A tyrosine flanked by glutamates marks one end of a largely hydrophobic strand surface on the target, holo-[acyl-carrier-protein] synthase from Chlamydiota. The starting design, a 63-residue minibinder, laid two helices against this surface and paired a strand with its edge.

Target sequence: MSPILGLGIDIVEIDRIRKGIEEHGFRFTERLFTEEERAYCDAHVDPSPHYAGRFAAKEAIVKALGVGFGKEVSWQDIKILNDEKGKPHVYFSPAFLARLAAPSFLISISHEKNYVVATALWIDQEK

Starting binder sequence: SSFEEKIEFVLYLIELFIEFFKKNSKNYDDDDDFLNAMKEFLKKIKEILKKKGIDIYFDVSFD

All structures and outcomes were computed, with each replacement's effect inferred from a predicted complex and never measured. Each step modified the parent sequence, the best design so far, and was compared with it. Replaced positions always belong to the binder.

## Step 1: position 21

The first replacement was F to L at position 21, in the first helix, where the ring lay against target S110, E112, Y115, V116 and V117. When it was introduced, predicted binding declined sharply. No reliable complex emerged, suggesting that leucine was too small to cover this broad patch.

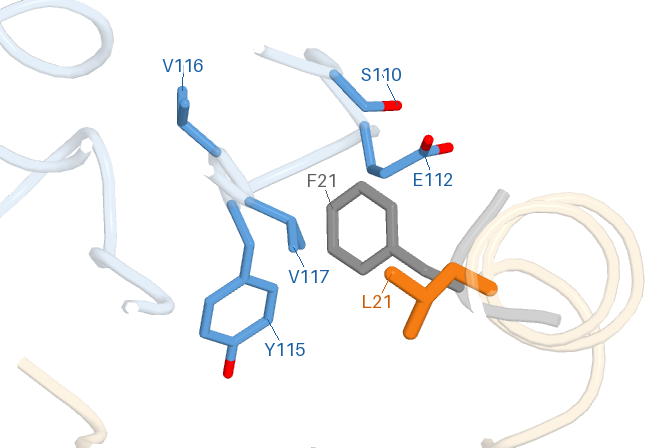
F to L at position 21 beside target S110, E112 and Y115 to V117, with the old side chain gray, the new one orange and target residues blue. The close-ups each come from a single predicted structure, whose polar contacts are dashed; the discussion ignores those that don't recur across predictions.

## Step 2: positions 14 and 38

This step combined I to N at position 14, which touched target L7 and T119, with M to W at position 38, which touched target I11 from the second helix. With both, predicted binding weakened greatly. The binder could not be placed confidently. Burying a polar amide or accommodating a bulky indole could each have been costly.

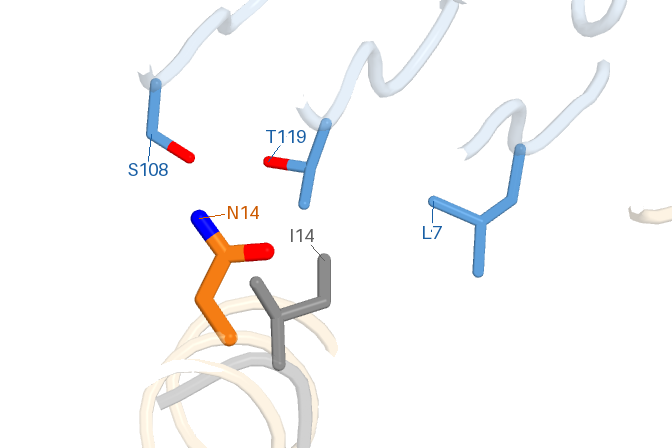
I to N at position 14, overlaid on the parent's pose, near target L7, S108 and T119.

## Step 3: positions 38 and 62

M to Q at position 38 accompanied F to Y at position 62, in the strand. Both original residues rested on target I11. For this variant, computed affinity fell steeply. Its placement was uncertain, perhaps because both replacements brought polar groups to a hydrophobic contact.

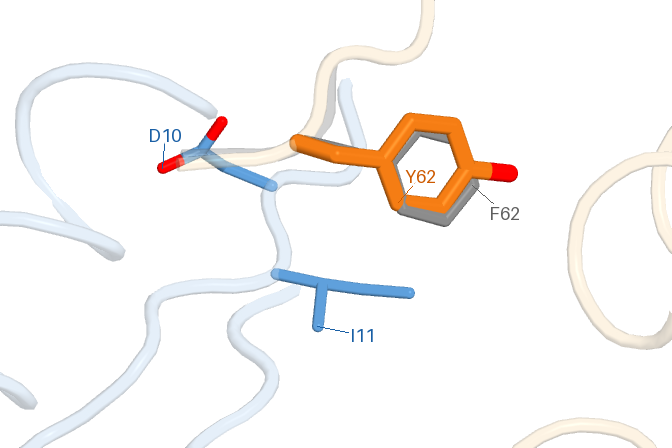
F to Y at position 62 near target D10 and I11.

## Step 4: positions 7 and 21

I to T at position 7, which contacted target I4 and I123, was paired with F to L at position 21, on the patch around target Y115. When these entered the parent sequence, predicted binding declined. Binder T7 retained only target I4, binder L21 reached only target E112 and V117, and binder K22 left E112. Reduced hydrophobic coverage was the likely cause, although the contacts did not explain why the decline was milder than in step 1.

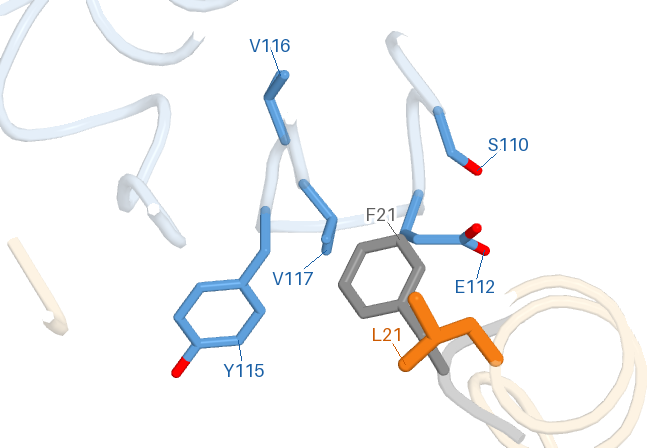
F to L at position 21 beside target S110, E112 and Y115 to V117.

## Step 5: position 31

The replacement was D to K at position 31, in the second helix. The aspartate hydrogen-bonded to target Y115 but sat near the like-charged target E13. With lysine, predicted binding improved. It formed a salt bridge with E13 and still lay against Y115. Turning repulsion into attraction apparently outweighed the lost hydrogen bonds, including that between binder S25 and target E112. This variant became the parent sequence.

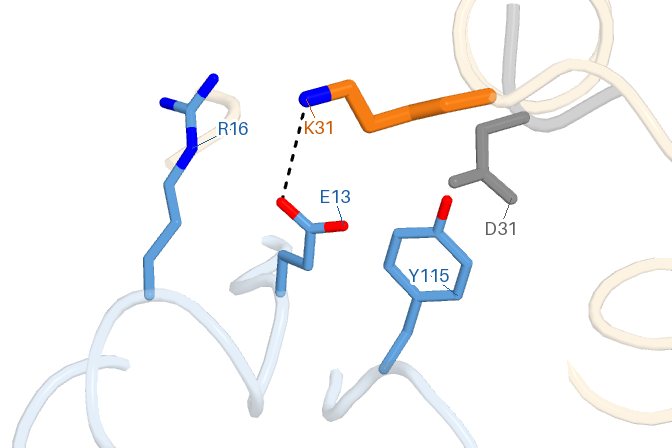
D to K at position 31 near target E13, R16 and Y115.

## Step 6: positions 35 and 57

L to F at position 35, which now lacked a steady contact, was combined with Y to N at position 57, a loop residue that touched target G66 and paired with the target L7 backbone. For this variant, modelled affinity rose. Binder F35 reached target Y115, while binder N57 kept the pairing and added hydrogen bonds to the backbone of target K63 and A64. Either gain could have been responsible, and both replacements were carried forward.

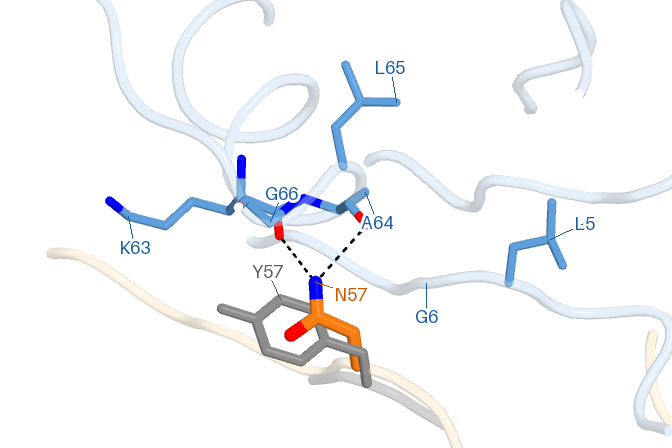
Y to N at position 57 near target L5, G6 and K63 to G66.

## Step 7: position 3

Next came F to M at position 3, where the ring touched target P3. When it was introduced, predicted binding held steady. Methionine also reached target M1 and S2, but contacts with a probably mobile chain end seemed to add little. The parent sequence was retained.

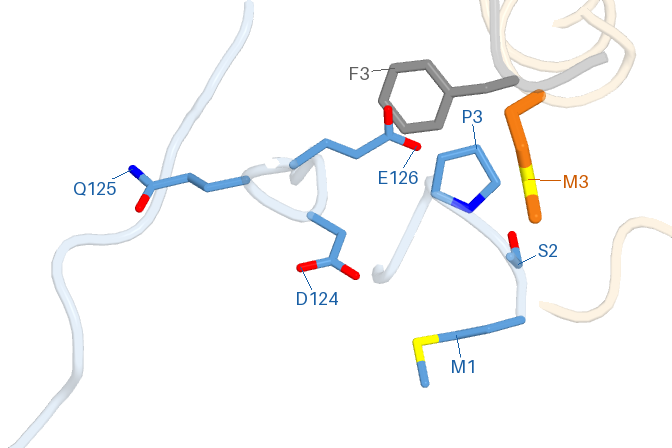
F to M at position 3 near target M1 to P3 and D124 to E126.

## Step 8: positions 59 and 60

This step made D to T at position 59 and V to M at position 60. The aspartate paired through its backbone with target L7 and I9 and touched target K63, while the valine rested on I9. With both replacements, computed binding weakened. Binder M60 still met I9, but binder T59 lost L7 and K63, and binder N57 and F58 also shed contacts. The strand probably sat less snugly, though neither replacement was tested alone.

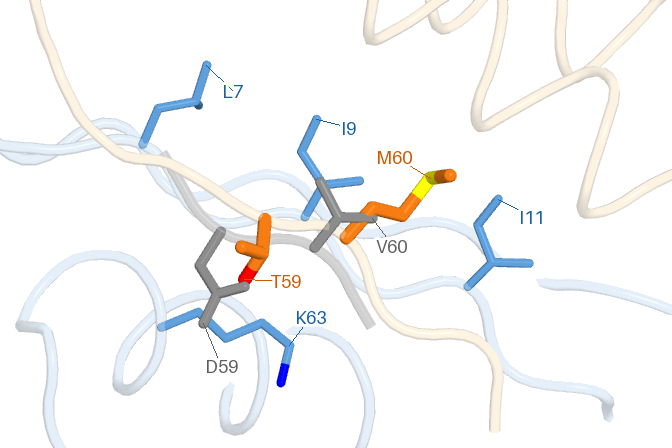
D to T at position 59 and V to M at position 60 near target L7, I9, I11 and K63.

## Step 9: positions 31 and 61

K to R at position 31, which engaged target E13 and Y115, accompanied S to G at position 61. The serine paired with the backbone of target I9 and I11, hydrogen-bonded to target D10 and touched target K63. For this variant, predicted affinity improved. Arginine preserved the lysine's contacts, and glycine kept only the backbone pairing. The contacts did not explain the gain, although glycine may have let the strands settle closer. Both replacements joined the parent sequence.

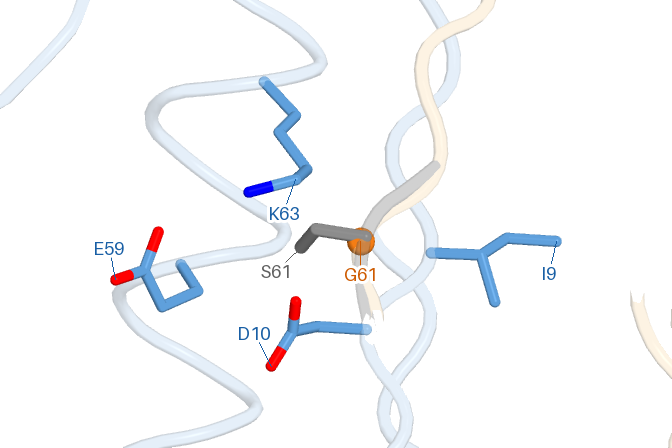
S to G at position 61 near target I9, D10, E59 and K63.

## Step 10: position 63

The replacement was D to Q at position 63, the binder's last residue. The aspartate touched target V12 and F55 and formed a salt bridge with target R16, but lay near the acidic target D10 and E59. When glutamine was introduced, predicted binding held steady. It hydrogen-bonded to D10, R16 and the target E13 backbone. Relief of repulsion plausibly offset the lost salt bridge, and the parent sequence stood.

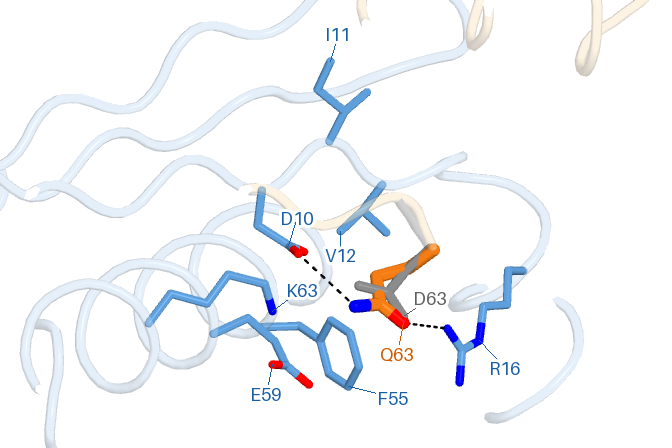
D to Q at position 63 among target D10, V12, R16, F55 and E59.

## Step 11: positions 59 and 63

D to Q at position 59, beside target L7, I9 and K63, was combined with D to Q at position 63, beside target R16. With both, modelled binding was essentially unchanged. Binder Q63 behaved as before, and binder Q59 preserved the aspartate's contacts, suggesting that position 59 needed no negative charge. Neither replacement was kept.

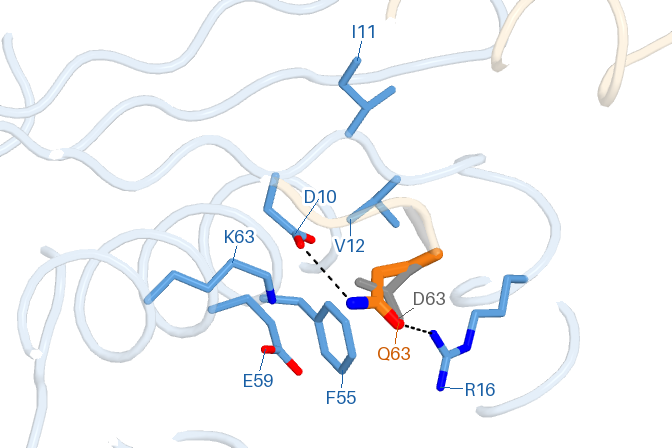
D to Q at position 63 among target D10, V12, R16, F55 and K63.

## Step 12: position 21

This step made F to I at position 21, where the ring covered target E112 and Y115 to V117. For this variant, predicted affinity dropped sharply. Isoleucine reached only V117, and binder F17, S25 and R31 also lost contacts. Hydrophobicity alone appeared insufficient without the ring's size and flat shape.

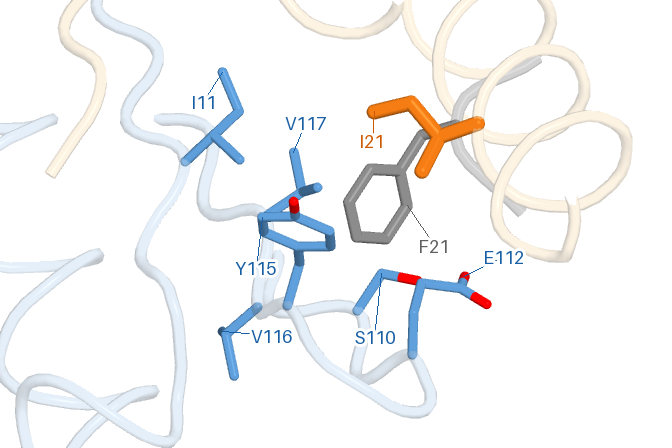
F to I at position 21 beside target E112 and Y115 to V117.

## Step 13: positions 6 and 31

K to Q at position 6, which only grazed target P3 and I4, accompanied R to K at position 31, beside target E13 and Y115. When these were introduced, predicted binding held steady. Binder Q6 hydrogen-bonded to target S2, and binder K31 maintained the salt bridge, so either basic residue seemed adequate there. The parent sequence was retained.

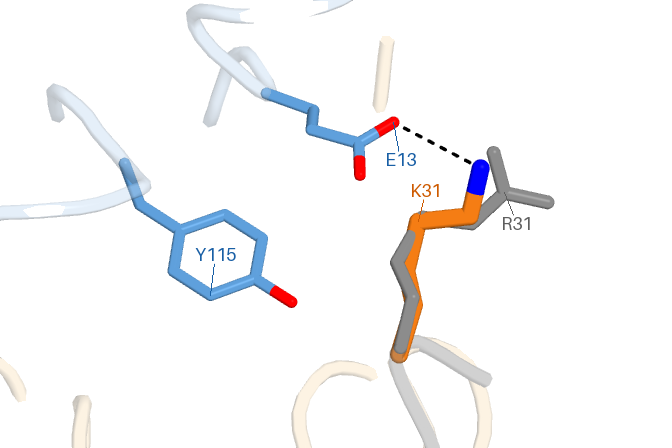
R to K at position 31 near target E13 and Y115.

## Step 14: positions 31 and 35

R to K at position 31, the partner of target E13, was paired with F to L at position 35, which lay on target I11 and Y115. With both, computed binding weakened. The salt bridge survived, but binder K31 left Y115 and binder L35 made no steady contact. Since lysine had been tolerated in step 13, losing the ring was the likelier cause.

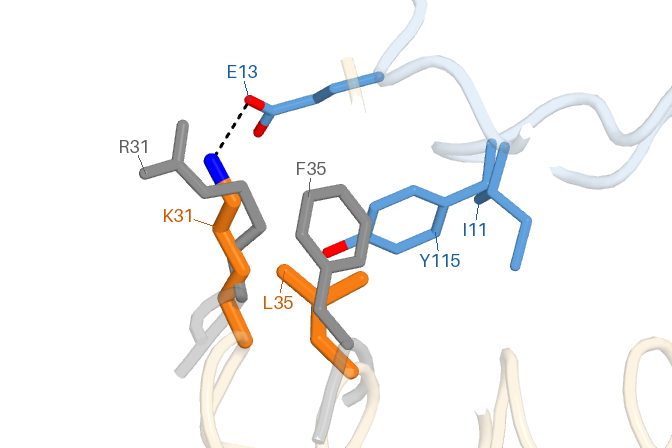
R to K at position 31 and F to L at position 35 near target I11, E13 and Y115.

## Step 15: positions 31 and 56

R to K at position 31, beside target E13 and Y115, was now combined with I to L at position 56, a loop residue touching target I4. For this variant, predicted affinity stayed about level. The salt bridge persisted, and binder L56 additionally reached target G6 and L7. These similar side chains appeared interchangeable, and neither replacement was adopted.

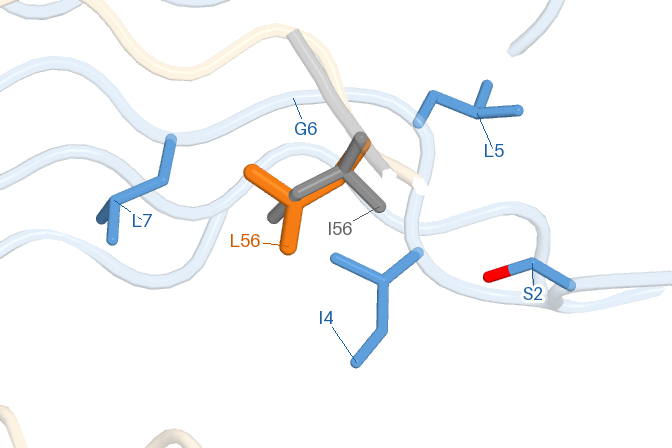
I to L at position 56 near target S2 and I4 to L7.

## Step 16: position 63

The replacement was D to H at position 63, amid target D10, R16 and E59. When it was introduced, modelled binding held steady. Histidine hydrogen-bonded to D10 and the target E13 backbone but gave up the R16 salt bridge, apparently another even trade. The parent sequence kept its aspartate.

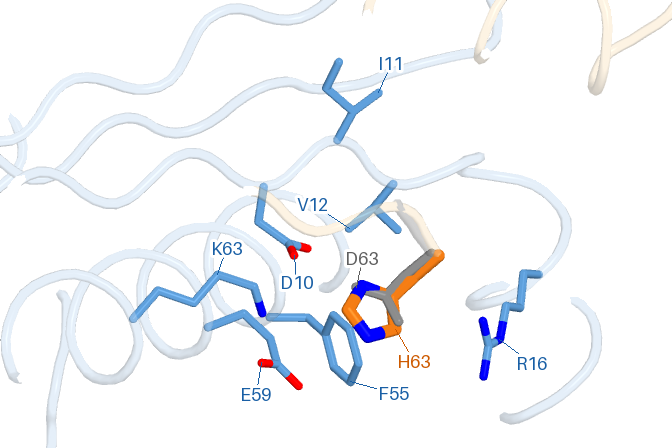
D to H at position 63 among target D10, V12, R16, F55 and E59.

## Step 17: positions 34 and 61

F to L at position 34, which touched target Y115, accompanied G to A at position 61, which paired with target I9 and I11. With both, predicted binding weakened greatly. Those contacts persisted and alanine met target K63, while binder F17 left target V117 and binder S25 lost its hydrogen bond to target E112. These shifts hardly explained so large a decline. Because serine had fitted at position 61, altered helix packing without the ring was a plausible but untested cause.

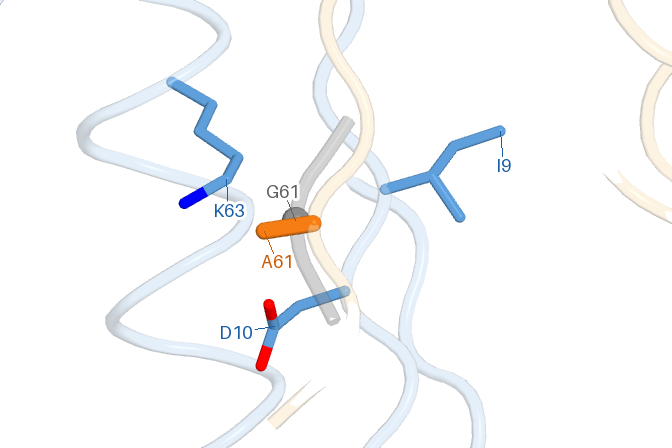
G to A at position 61 near target I9, D10 and K63.

## Step 18: positions 21 and 56

F to K at position 21, on the patch around target Y115, was combined with I to Y at position 56, next to target I4. For this variant, computed affinity declined steeply. No dependable binding arrangement was found. Losing the ring at position 21 could have sufficed, as in steps 1 and 12, leaving the new tyrosine's effect unknown.

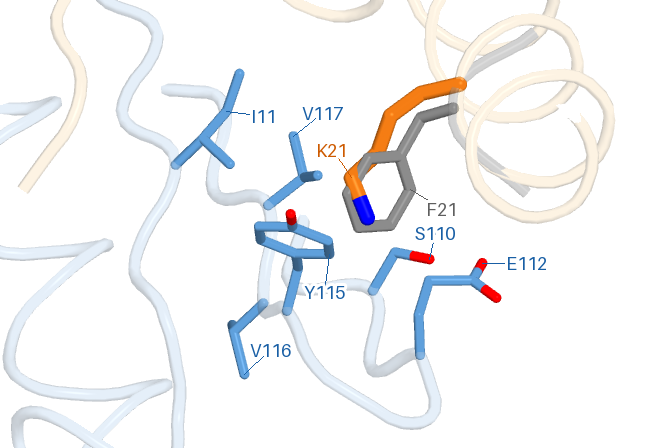
F to K at position 21 beside target E112 and Y115 to V117.

## Step 19: positions 12 and 63

Y to K at position 12, which had no steady target contact, accompanied D to Q at position 63, beside target R16. When these were introduced, predicted binding held steady. Binder K12 stayed clear of the target, and binder Q63 hydrogen-bonded to target D10 but no longer to R16. Both positions appeared tolerant, and neither replacement was kept.

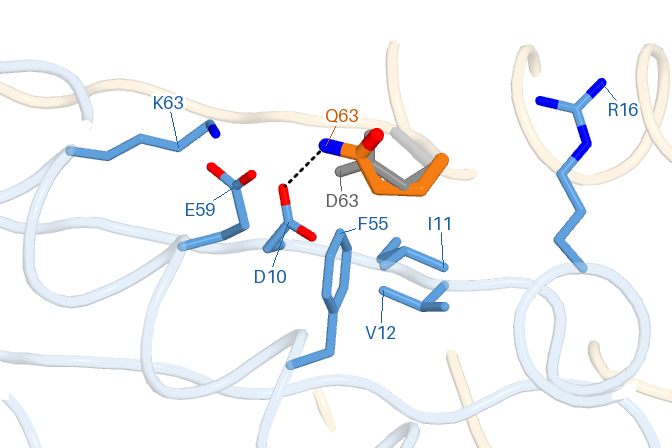
D to Q at position 63 among target D10, V12, R16, F55 and E59.

## Final design and target preferences

The best design came from step 9 and was predicted to bind far better than the start. It carried D to R at position 31, L to F at position 35, Y to N at position 57 and S to G at position 61.

Final binder sequence: SSFEEKIEFVLYLIELFIEFFKKNSKNYDDRDDFFNAMKEFLKKIKEILKKKGIDINFDVGFD

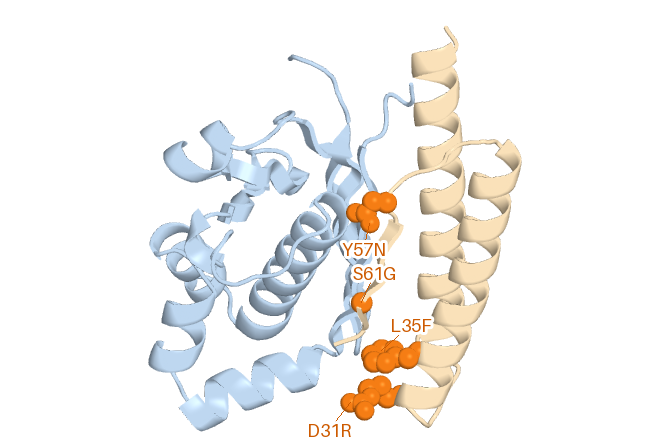
The final complex, with the target pale blue, the binder pale orange and side chains differing from the start shown as orange spheres.

The predictions favored phenylalanine at binder position 21, against target Y115 to V117, and arginine or lysine at position 31, opposite target E13. Evidence from combined replacements also supported rings at positions 34 and 35 around target Y115, and hydrophobic residues at positions 7, 14, 38 and 62. The favored strand region paired with the backbone of target L7, I9 and I11, with asparagine at position 57 and glycine at position 61, although neither was tested alone. Positions 3, 6, 12 and 63 tolerated the replacements tried.

The predictions argued against aliphatic or charged residues at position 21 and an acidic residue facing target E13. Less directly, they disfavored polar groups on the hydrophobic surface around target L7 and I11, and replacements that disrupted the strand pairing.